Swapping residues in a minibinder against a peptidase M20 domain protein

A tryptophan juts from a target helix beside a beta strand, and across that strand lies a hydrophobic patch built around a phenylalanine. The target is a peptidase M20 dimerisation domain-containing protein, possibly just one domain of it, and the binder has 67 residues.

Target sequence: MLIGHLDTVFPEGTVAEWSLSQDGENAYGPGVADMKSGQLNMFKALSQLPEDVADRLSICVCMNPDEEIGSIYSGDWLKGIASKSRYVLVAEAARADGSLVKARKGMASYKIEFKGKAAHAGNEPEKGISSITELAHWITTLNQETNFEIGTTLNFGVVKGGSAGNVVPDYASTVLDIRFWDNDDYARLEQKIQQMLENPSLQGIETELTREAHKPAFTPNEGSEKLMALIEKTGQDMGLDITWQAVGGGSDANLTGSLGVPTIDGLGPIGGAMHSRNEFLVLDSIEPRLTLLRNVLINLAETINR

Starting binder: MEIEPDSLKDMIELAKKLFLEHAEKVLKKGLLTVNFELDLIGKGDEIDVDIIDNNKVKQTIRLKKKR

A model of the two together, with the target as the first chain:
Amino acid sequence: MLIGHLDTVFPEGTVAEWSLSQDGENAYGPGVADMKSGQLNMFKALSQLPEDVADRLSICVCMNPDEEIGSIYSGDWLKGIASKSRYVLVAEAARADGSLVKARKGMASYKIEFKGKAAHAGNEPEKGISSITELAHWITTLNQETNFEIGTTLNFGVVKGGSAGNVVPDYASTVLDIRFWDNDDYARLEQKIQQMLENPSLQGIETELTREAHKPAFTPNEGSEKLMALIEKTGQDMGLDITWQAVGGGSDANLTGSLGVPTIDGLGPIGGAMHSRNEFLVLDSIEPRLTLLRNVLINLAETINR
Amino acid sequence: MEIEPDSLKDMIELAKKLFLEHAEKVLKKGLLTVNFELDLIGKGDEIDVDIIDNNKVKQTIRLKKKR
Repeated sequence: MLIGHLDTVFPEGTVAEWSLSQDGENAYGPGVADMKSGQLNMFKALSQLPEDVADRLSICVCMNPDEEIGSIYSGDWLKGIASKSRYVLVAEAARADGSLVKARKGMASYKIEFKGKAAHAGNEPEKGISSITELAHWITTLNQETNFEIGTTLNFGVVKGGSAGNVVPDYASTVLDIRFWDNDDYARLEQKIQQMLENPSLQGIETELTREAHKPAFTPNEGSEKLMALIEKTGQDMGLDITWQAVGGGSDANLTGSLGVPTIDGLGPIGGAMHSRNEFLVLDSIEPRLTLLRNVLINLAETINR
Repeated sequence: MEIEPDSLKDMIELAKKLFLEHAEKVLKKGLLTVNFELDLIGKGDEIDVDIIDNNKVKQTIRLKKKR
């Protein structure tokens, strides 16, 4: 299975304002690294397969338009194909040092709104129900769940609330970001958040919780470690030293790797400044990454008798 | 629909052309439920290009090596 998404994070019409350019070392433009160059390398690698190798492989290439919004429509289709696949190769950009990606953190993003009851803080404070006090309880309770040793982090990145210093606030909101390596630890946190939603610290607070984004973590397993060893040897035979990263950002590899299907990402060309107007592609990385992908497919065919 | 290119390389170049046309349409029209699938079948002489909408095959273009 080969995966390359066809959407970008940039608004429609960005190409009219920000055209493709280059300076001899880098190409610049929307999606050059994330992930149009990886897509084109997939087609080129397939076109360069020896016919006897192509006769021995079954390859499914999947290209979805919704990865940058969390693959909300394509996710089940991707997982369905991955469950029938022996290997999954994802052609997101390689890391700046040329590393491939063996693991990606899971993430979840929550919008949380607290509705209380306004009152004059001096005259009738007992008639108020402070939305900010409930929000503070959530922050202090959930911040204790951050564990840097296992890579679980909870971050309340945005807080809004109140109207005046002498008014008990009837509205507050926050954005909670959760990052994790362990999917069971996230499941525990999700259950804790649900319990806090149903059991507010202050009686009469109405809390609204929206999960705006979610990707499960994926980490190496026995099958992906064997795939990594094959890729390392493939690189060595062509004079390329293969290195690996575990990264905090998500991709479609999270969907396939979290099923336990052997999954490797970062097989595209080297690029950087993704999701910004500074997005660039290292031109001299295109041919080595194409050659690596082709040779990986050839070597996979040698390990598969069908 | 069935098309008969001369080689694996020609099949892939035609599949790439179909992909680029599909990608332009999907992105311009915001067709976020419409996926592109290419199946290289393990006999090296056939590629199926599928247009998937809401996890259902809506169109199949079969590329068979002619020779």

All structures and binding outcomes here come from computation, not experiment. At the start, the binder's second strand pairs with the target strand running from Ile59 to Met63, and its helix covers target Phe43. Every swap is in the binder, and each variant is built on and compared with the best design so far, called the parent.

Variant 1. With L27I + V34L + N35G applied, predicted binding is sharply reduced, and no reliable pose emerges. In the parent, helix residue Leu27 touches target Leu6 and Asp7, while on the second strand Val34 grazes Pro65 and Asn35 meets Asn64 and Trp77. Glycine removes a side chain and may loosen that strand, though the swaps cannot be judged separately.

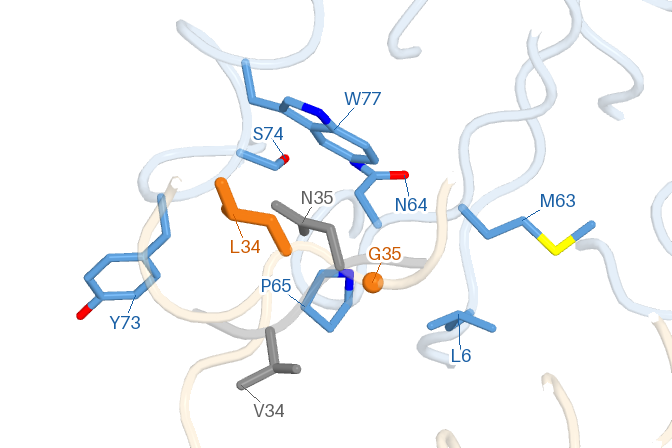
N35G and V34L near target Asn64, Pro65 and Trp77, with old side chains gray, new ones orange and target residues blue. Dashes in these pictures mark polar contacts in a single prediction; the description keeps to bonds found in a majority of the models.

Variant 2. For K9E + I12Y + F19N + K28R, the interface is likely far worse than the parent's, and the binder has no convincing placement. On its helix, Ile12 had covered target Phe43, Leu46 and Ser47, and Phe19 had reached Leu6, Gln39, Phe43 and Met63. Tyrosine may crowd the first spot, and small, polar asparagine probably underfills the second. Both lysines were peripheral.

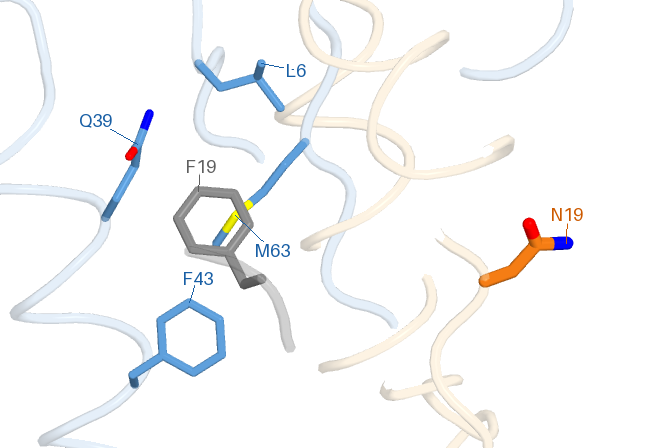
F19N overlaid on the parent's pose, with target Leu6, Gln39, Phe43 and Met63.

Variant 3. K16E + D45K + E46I likely makes the binder tighter. Helix residue 16 still leans on target Phe43, positions 45 and 46 on the third strand make no lasting contact before or after, and binder Gly44 loses its backbone hydrogen bond to Asp55. The contacts do not explain the gain, though shedding negative charge near target Asp55 may help. This variant becomes the parent.

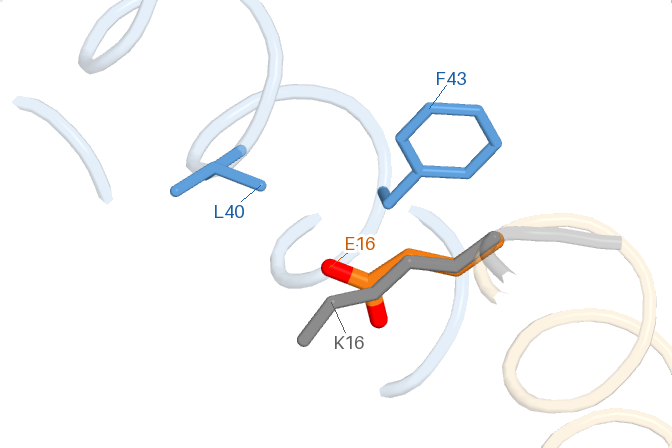
K16E beside target Leu40 and Phe43.

Variant 4. The binder is changed by L20F + E37D + K65R. What follows is a large predicted impairment, with no dependable pose. Second-strand Glu37 had lain against target Cys60 and Trp77, hydrogen-bonding to the latter, and the shorter aspartate may not reach. Binder Lys65 had formed a salt bridge with Glu51, and Leu20 had only brushed target Leu40, so a bulkier residue at either could also contribute.

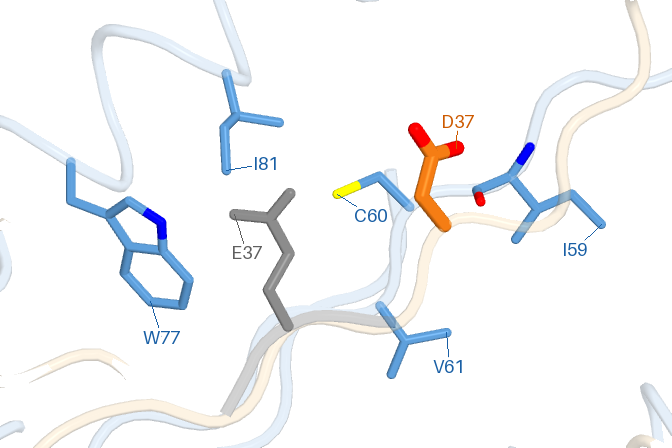
E37D overlaid on the parent's pose, near target Cys60 and Trp77.

Variant 5. Here is what N35Y + E37V + I52F + N55M does: it lowers predicted affinity steeply and leaves the pose uncertain. Binder Asn35, Glu37 and Ile52 all sat against target Trp77, with Asn55 at its fringe. Valine cannot make the glutamate's hydrogen bond, and the new aromatic rings may overcrowd the indole.

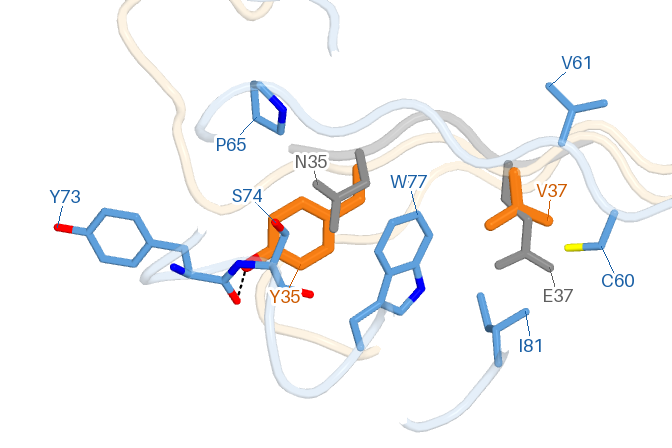
N35Y and E37V near target Cys60, Tyr73 and Trp77.

Variant 6. Once I12V is introduced, the binder is predicted to become tighter. Valine, one carbon smaller, keeps the helix's contacts with target Phe43, Leu46 and Ser47. Elsewhere, binder Leu8 meets Leu49, Leu38 settles against Phe43, and Gly44 forms a main-chain hydrogen bond with Ala54. This lone swap earns the credit, perhaps because it lets the helix seat more closely, and it is carried forward.

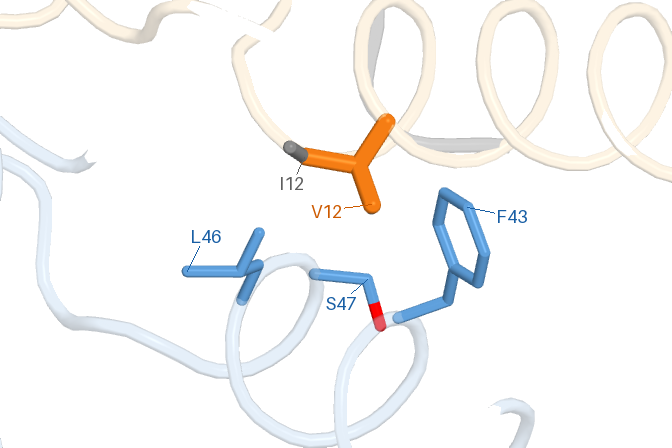
I12V against target Phe43, Leu46 and Ser47.

Variant 7. With K29E + L32Y + T33D applied, binding is presumably maintained. Binder loop positions 32 and 33 both stay on target Tyr73, and the larger Tyr32 also reaches Pro65, while helix position 29 remains out of contact. The added ring contact brings no net benefit in this combination, and the parent stands.

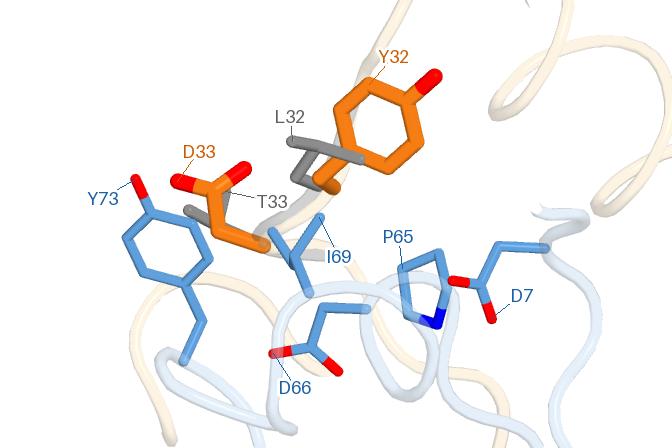
L32Y and T33D near target Pro65 and Tyr73.

Variant 8. For I61V, the interface is likely about equal to the parent's. This fourth-strand position has no lasting target contact with either side chain, which fits the neutral result. The swap is not kept.

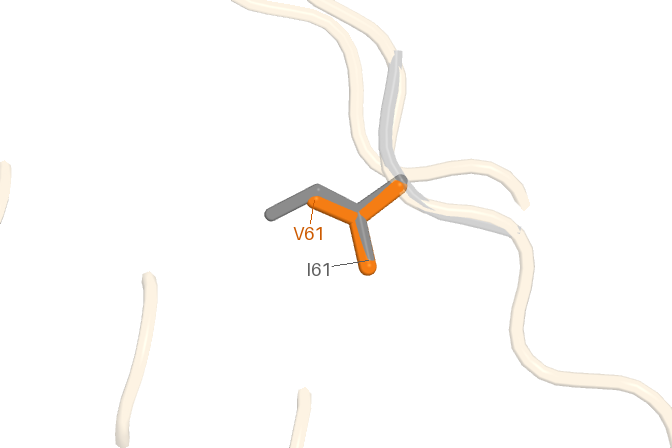
I61V, with no target residue close enough to draw.

Variant 9. L31V + L38Q + K43L likely makes the binder far looser, and no trustworthy pose is found. Binder Leu38 had rested on target Phe43 and Val61 while pairing its backbone with Val61. A polar amide in that greasy spot is a plausible cause. The loop swaps also alter Lys43, which lay against target Asp55, and Leu31, which skimmed Pro65.

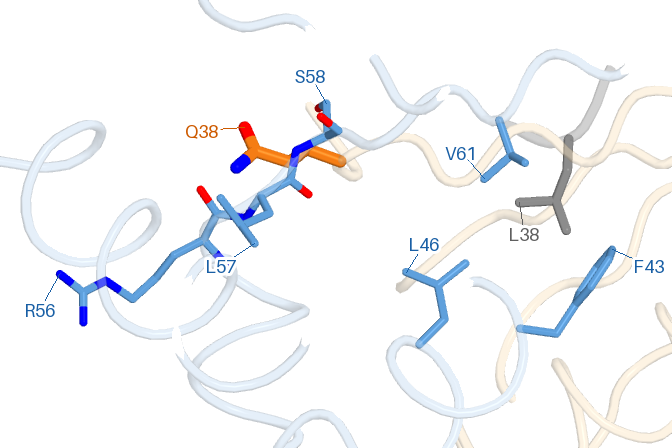
L38Q overlaid on the parent's pose, near target Phe43, Leu46 and Val61.

Variant 10. The binder is changed by K9I + K28Q + F36M + L38H. Predicted binding suffers heavily, and the model cannot place the binder with confidence. The lysines were marginal, but Phe36 and Leu38 had joined backbone pairing to side-chain packing at target Met63 and Val61, respectively. Flexible methionine and polar histidine probably fit this hydrophobic face less well.

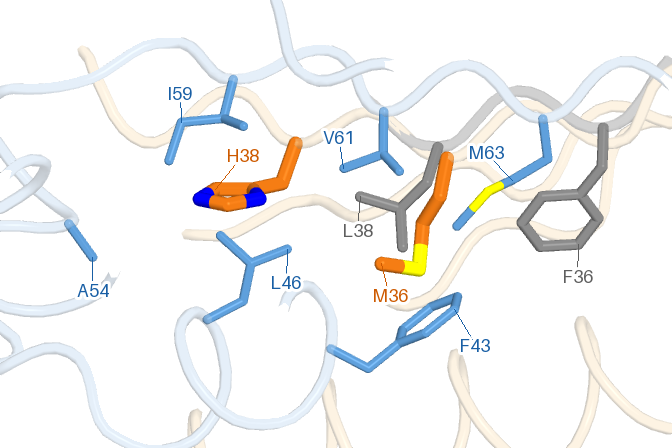
F36M and L38H overlaid on the parent's pose, near target Phe43, Val61 and Met63.

Variant 11. Here is what K9F + F19L + N35G does: it greatly lowers predicted affinity. Leu19 keeps target Met63 but gives up Leu6, Gln39 and Phe43, and Gly35 only skims Trp77. Binder Val26 leaves Pro65, and Phe36 trades Met63 for Leu6. New contacts, including Phe9 on target Ser47, apparently cannot offset the thinner packing at the center.

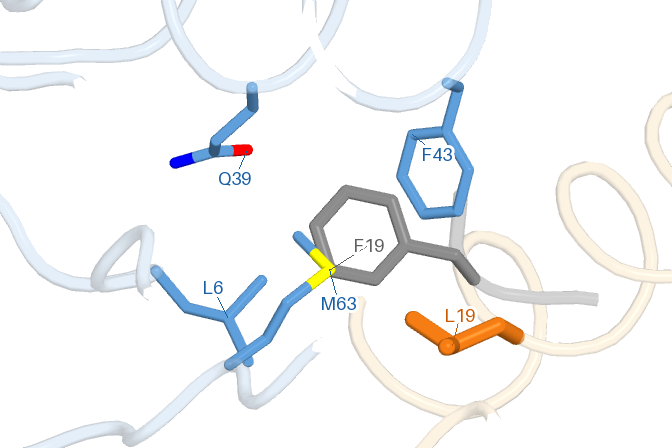
F19L among target Leu6, Gln39, Phe43 and Met63.

Variant 12. Once F19M + L20K + L38M + K43L is introduced, the binder is expected to be much weaker. Met19 holds target Phe43 and Met63 but loses Leu6 and Gln39, while Met38 keeps Val61 and loses Phe43. Lys20 stays marginal, Leu43 slackens on target Asp55, and binder Gly44 loses its bond to Ala54. Both methionines are hydrophobic, which suggests that shape matters here too.

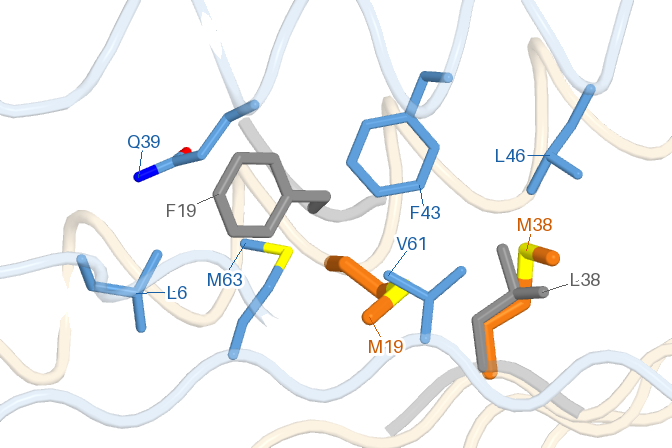
L38M and F19M near target Phe43, Val61 and Met63.

Variant 13. With K9Q + A15E + E37H applied, binding is presumably much reduced, and the pose is unresolved. Histidine may not reproduce the reach and hydrogen bond of Glu37 at target Trp77. On the helix, Lys9 only grazed Ser47, but replacing Ala15 puts a charge at the edge of target Phe43, another possible cost.

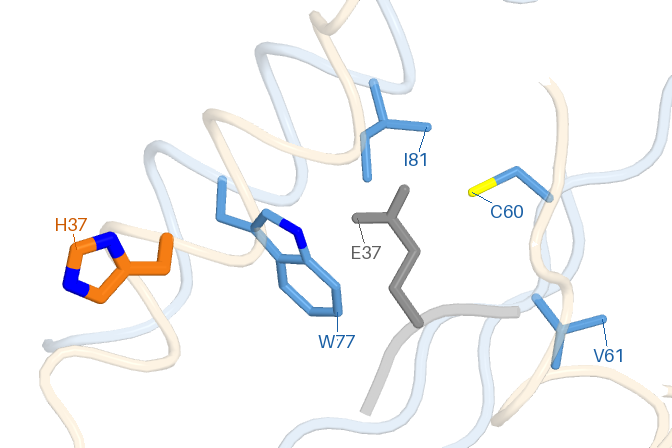
E37H overlaid on the parent's pose, near target Cys60 and Trp77.

Variant 14. For K29E alone, the interface is likely on a par with the parent's. Neither residue at this helix position holds a target contact, so the charge reversal appears to matter little. The parent is unchanged.

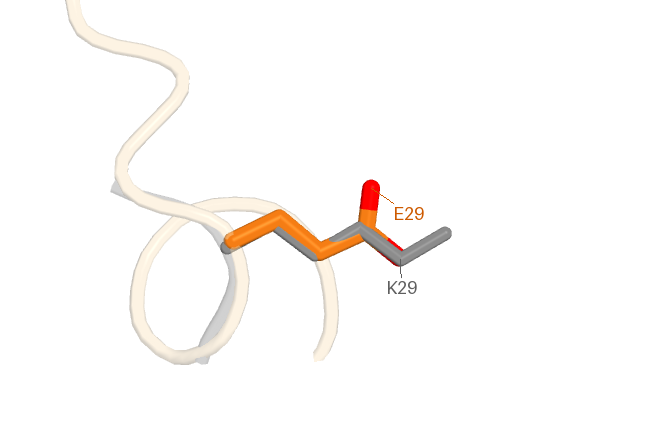
K29E, with no target residue near enough to show.

Variant 15. P5L + L32Y + G44N + I61V likely makes the binder tighter. Tyr32 adds target Pro65 to Tyr73, while positions 5 and 61 stay out of contact. Asn44 loses the backbone bond to Ala54, but binder Gly42 gains one to Leu57, and Leu8 moves from Leu49 to hydrogen-bond with Glu51. Side-chain contacts of Leu40 with target Ile59 and Lys43 with Asp55 fade. Since I61V was neutral alone and L32Y was part of a neutral variant, the rearranged loop may matter, but no swap is isolated. All are carried forward.

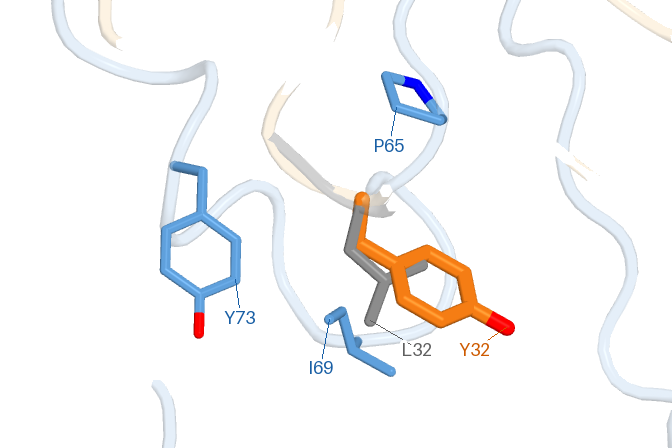
L32Y beside target Pro65, Ile69 and Tyr73.

Variant 16. The binder is changed by S7D + L8F + F36V + K43V. The predicted result is a major impairment. Val36 and Val43 keep their backbone bonds, but Val36 no longer covers target Met63. Phe8 touches Glu51 and Ala54 without the earlier hydrogen bond, and Asp7 drifts off Glu51. Binder Val12 also loses Phe43, and Phe19 loses Leu6 and Gln39, suggesting that strand pairing cannot make up for a disturbed hydrophobic core.

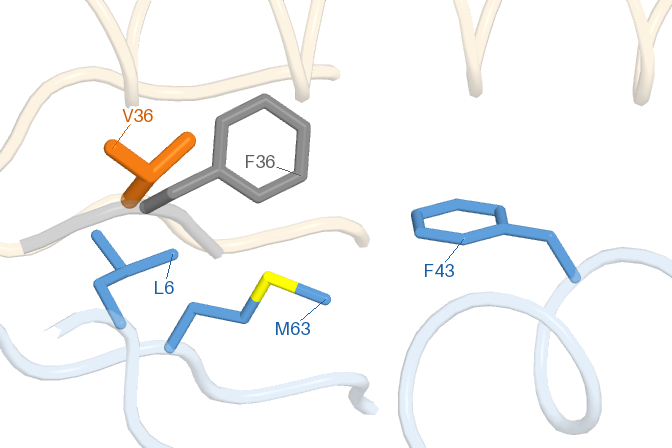
F36V near target Leu6, Phe43 and Met63.

The best design overall is variant 15, carrying P5L + I12V + K16E + L32Y + G44N + D45K + E46I + I61V. It is predicted to bind far better than the start, with a confidently modelled interface in which Lys45 forms a salt bridge with target Asp55.

Final binder: MEIELDSLKDMVELAEKLFLEHAEKVLKKGLYTVNFELDLIGKNKIIDVDIIDNNKVKQTVRLKKKR

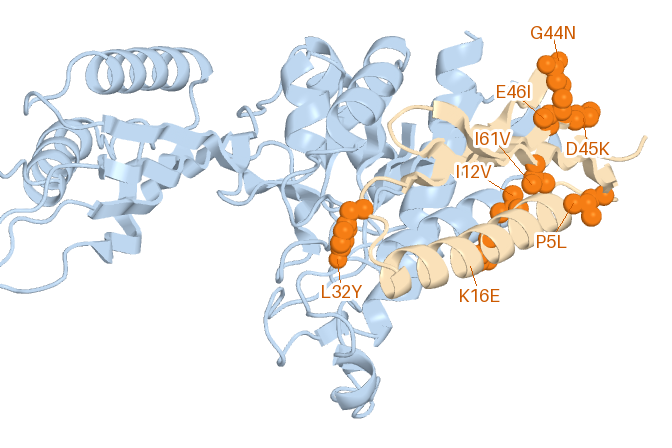
The final complex, target pale blue and binder pale orange, with side chains that differ from the start as orange spheres.

The predictions favor a binder that pairs a strand with target Ile59, Val61 and Met63 and covers the patch around Phe43 with well-fitted hydrophobic residues: phenylalanine at binder positions 19 and 36, leucine at 38 and a compact valine at 12. At target Trp77 they favor the long, hydrogen-bonding Glu37, flanked by Asn35 and Ile52. Around the rim, the best model has lysines at 45 and 65 facing target Asp55 and Glu51, and tyrosine at 32 against Pro65 and Tyr73, though leucine there also serves. Positions 29 and 61 tolerate the swaps tried.

The predictions disfavor polar residues or methionine at 19 and 38, smaller side chains at 19 and 36, glycine at 35 and each replacement tried for Glu37. These warnings all come from combined swaps, so they are firmer about the regions to protect than about the cost of any single residue.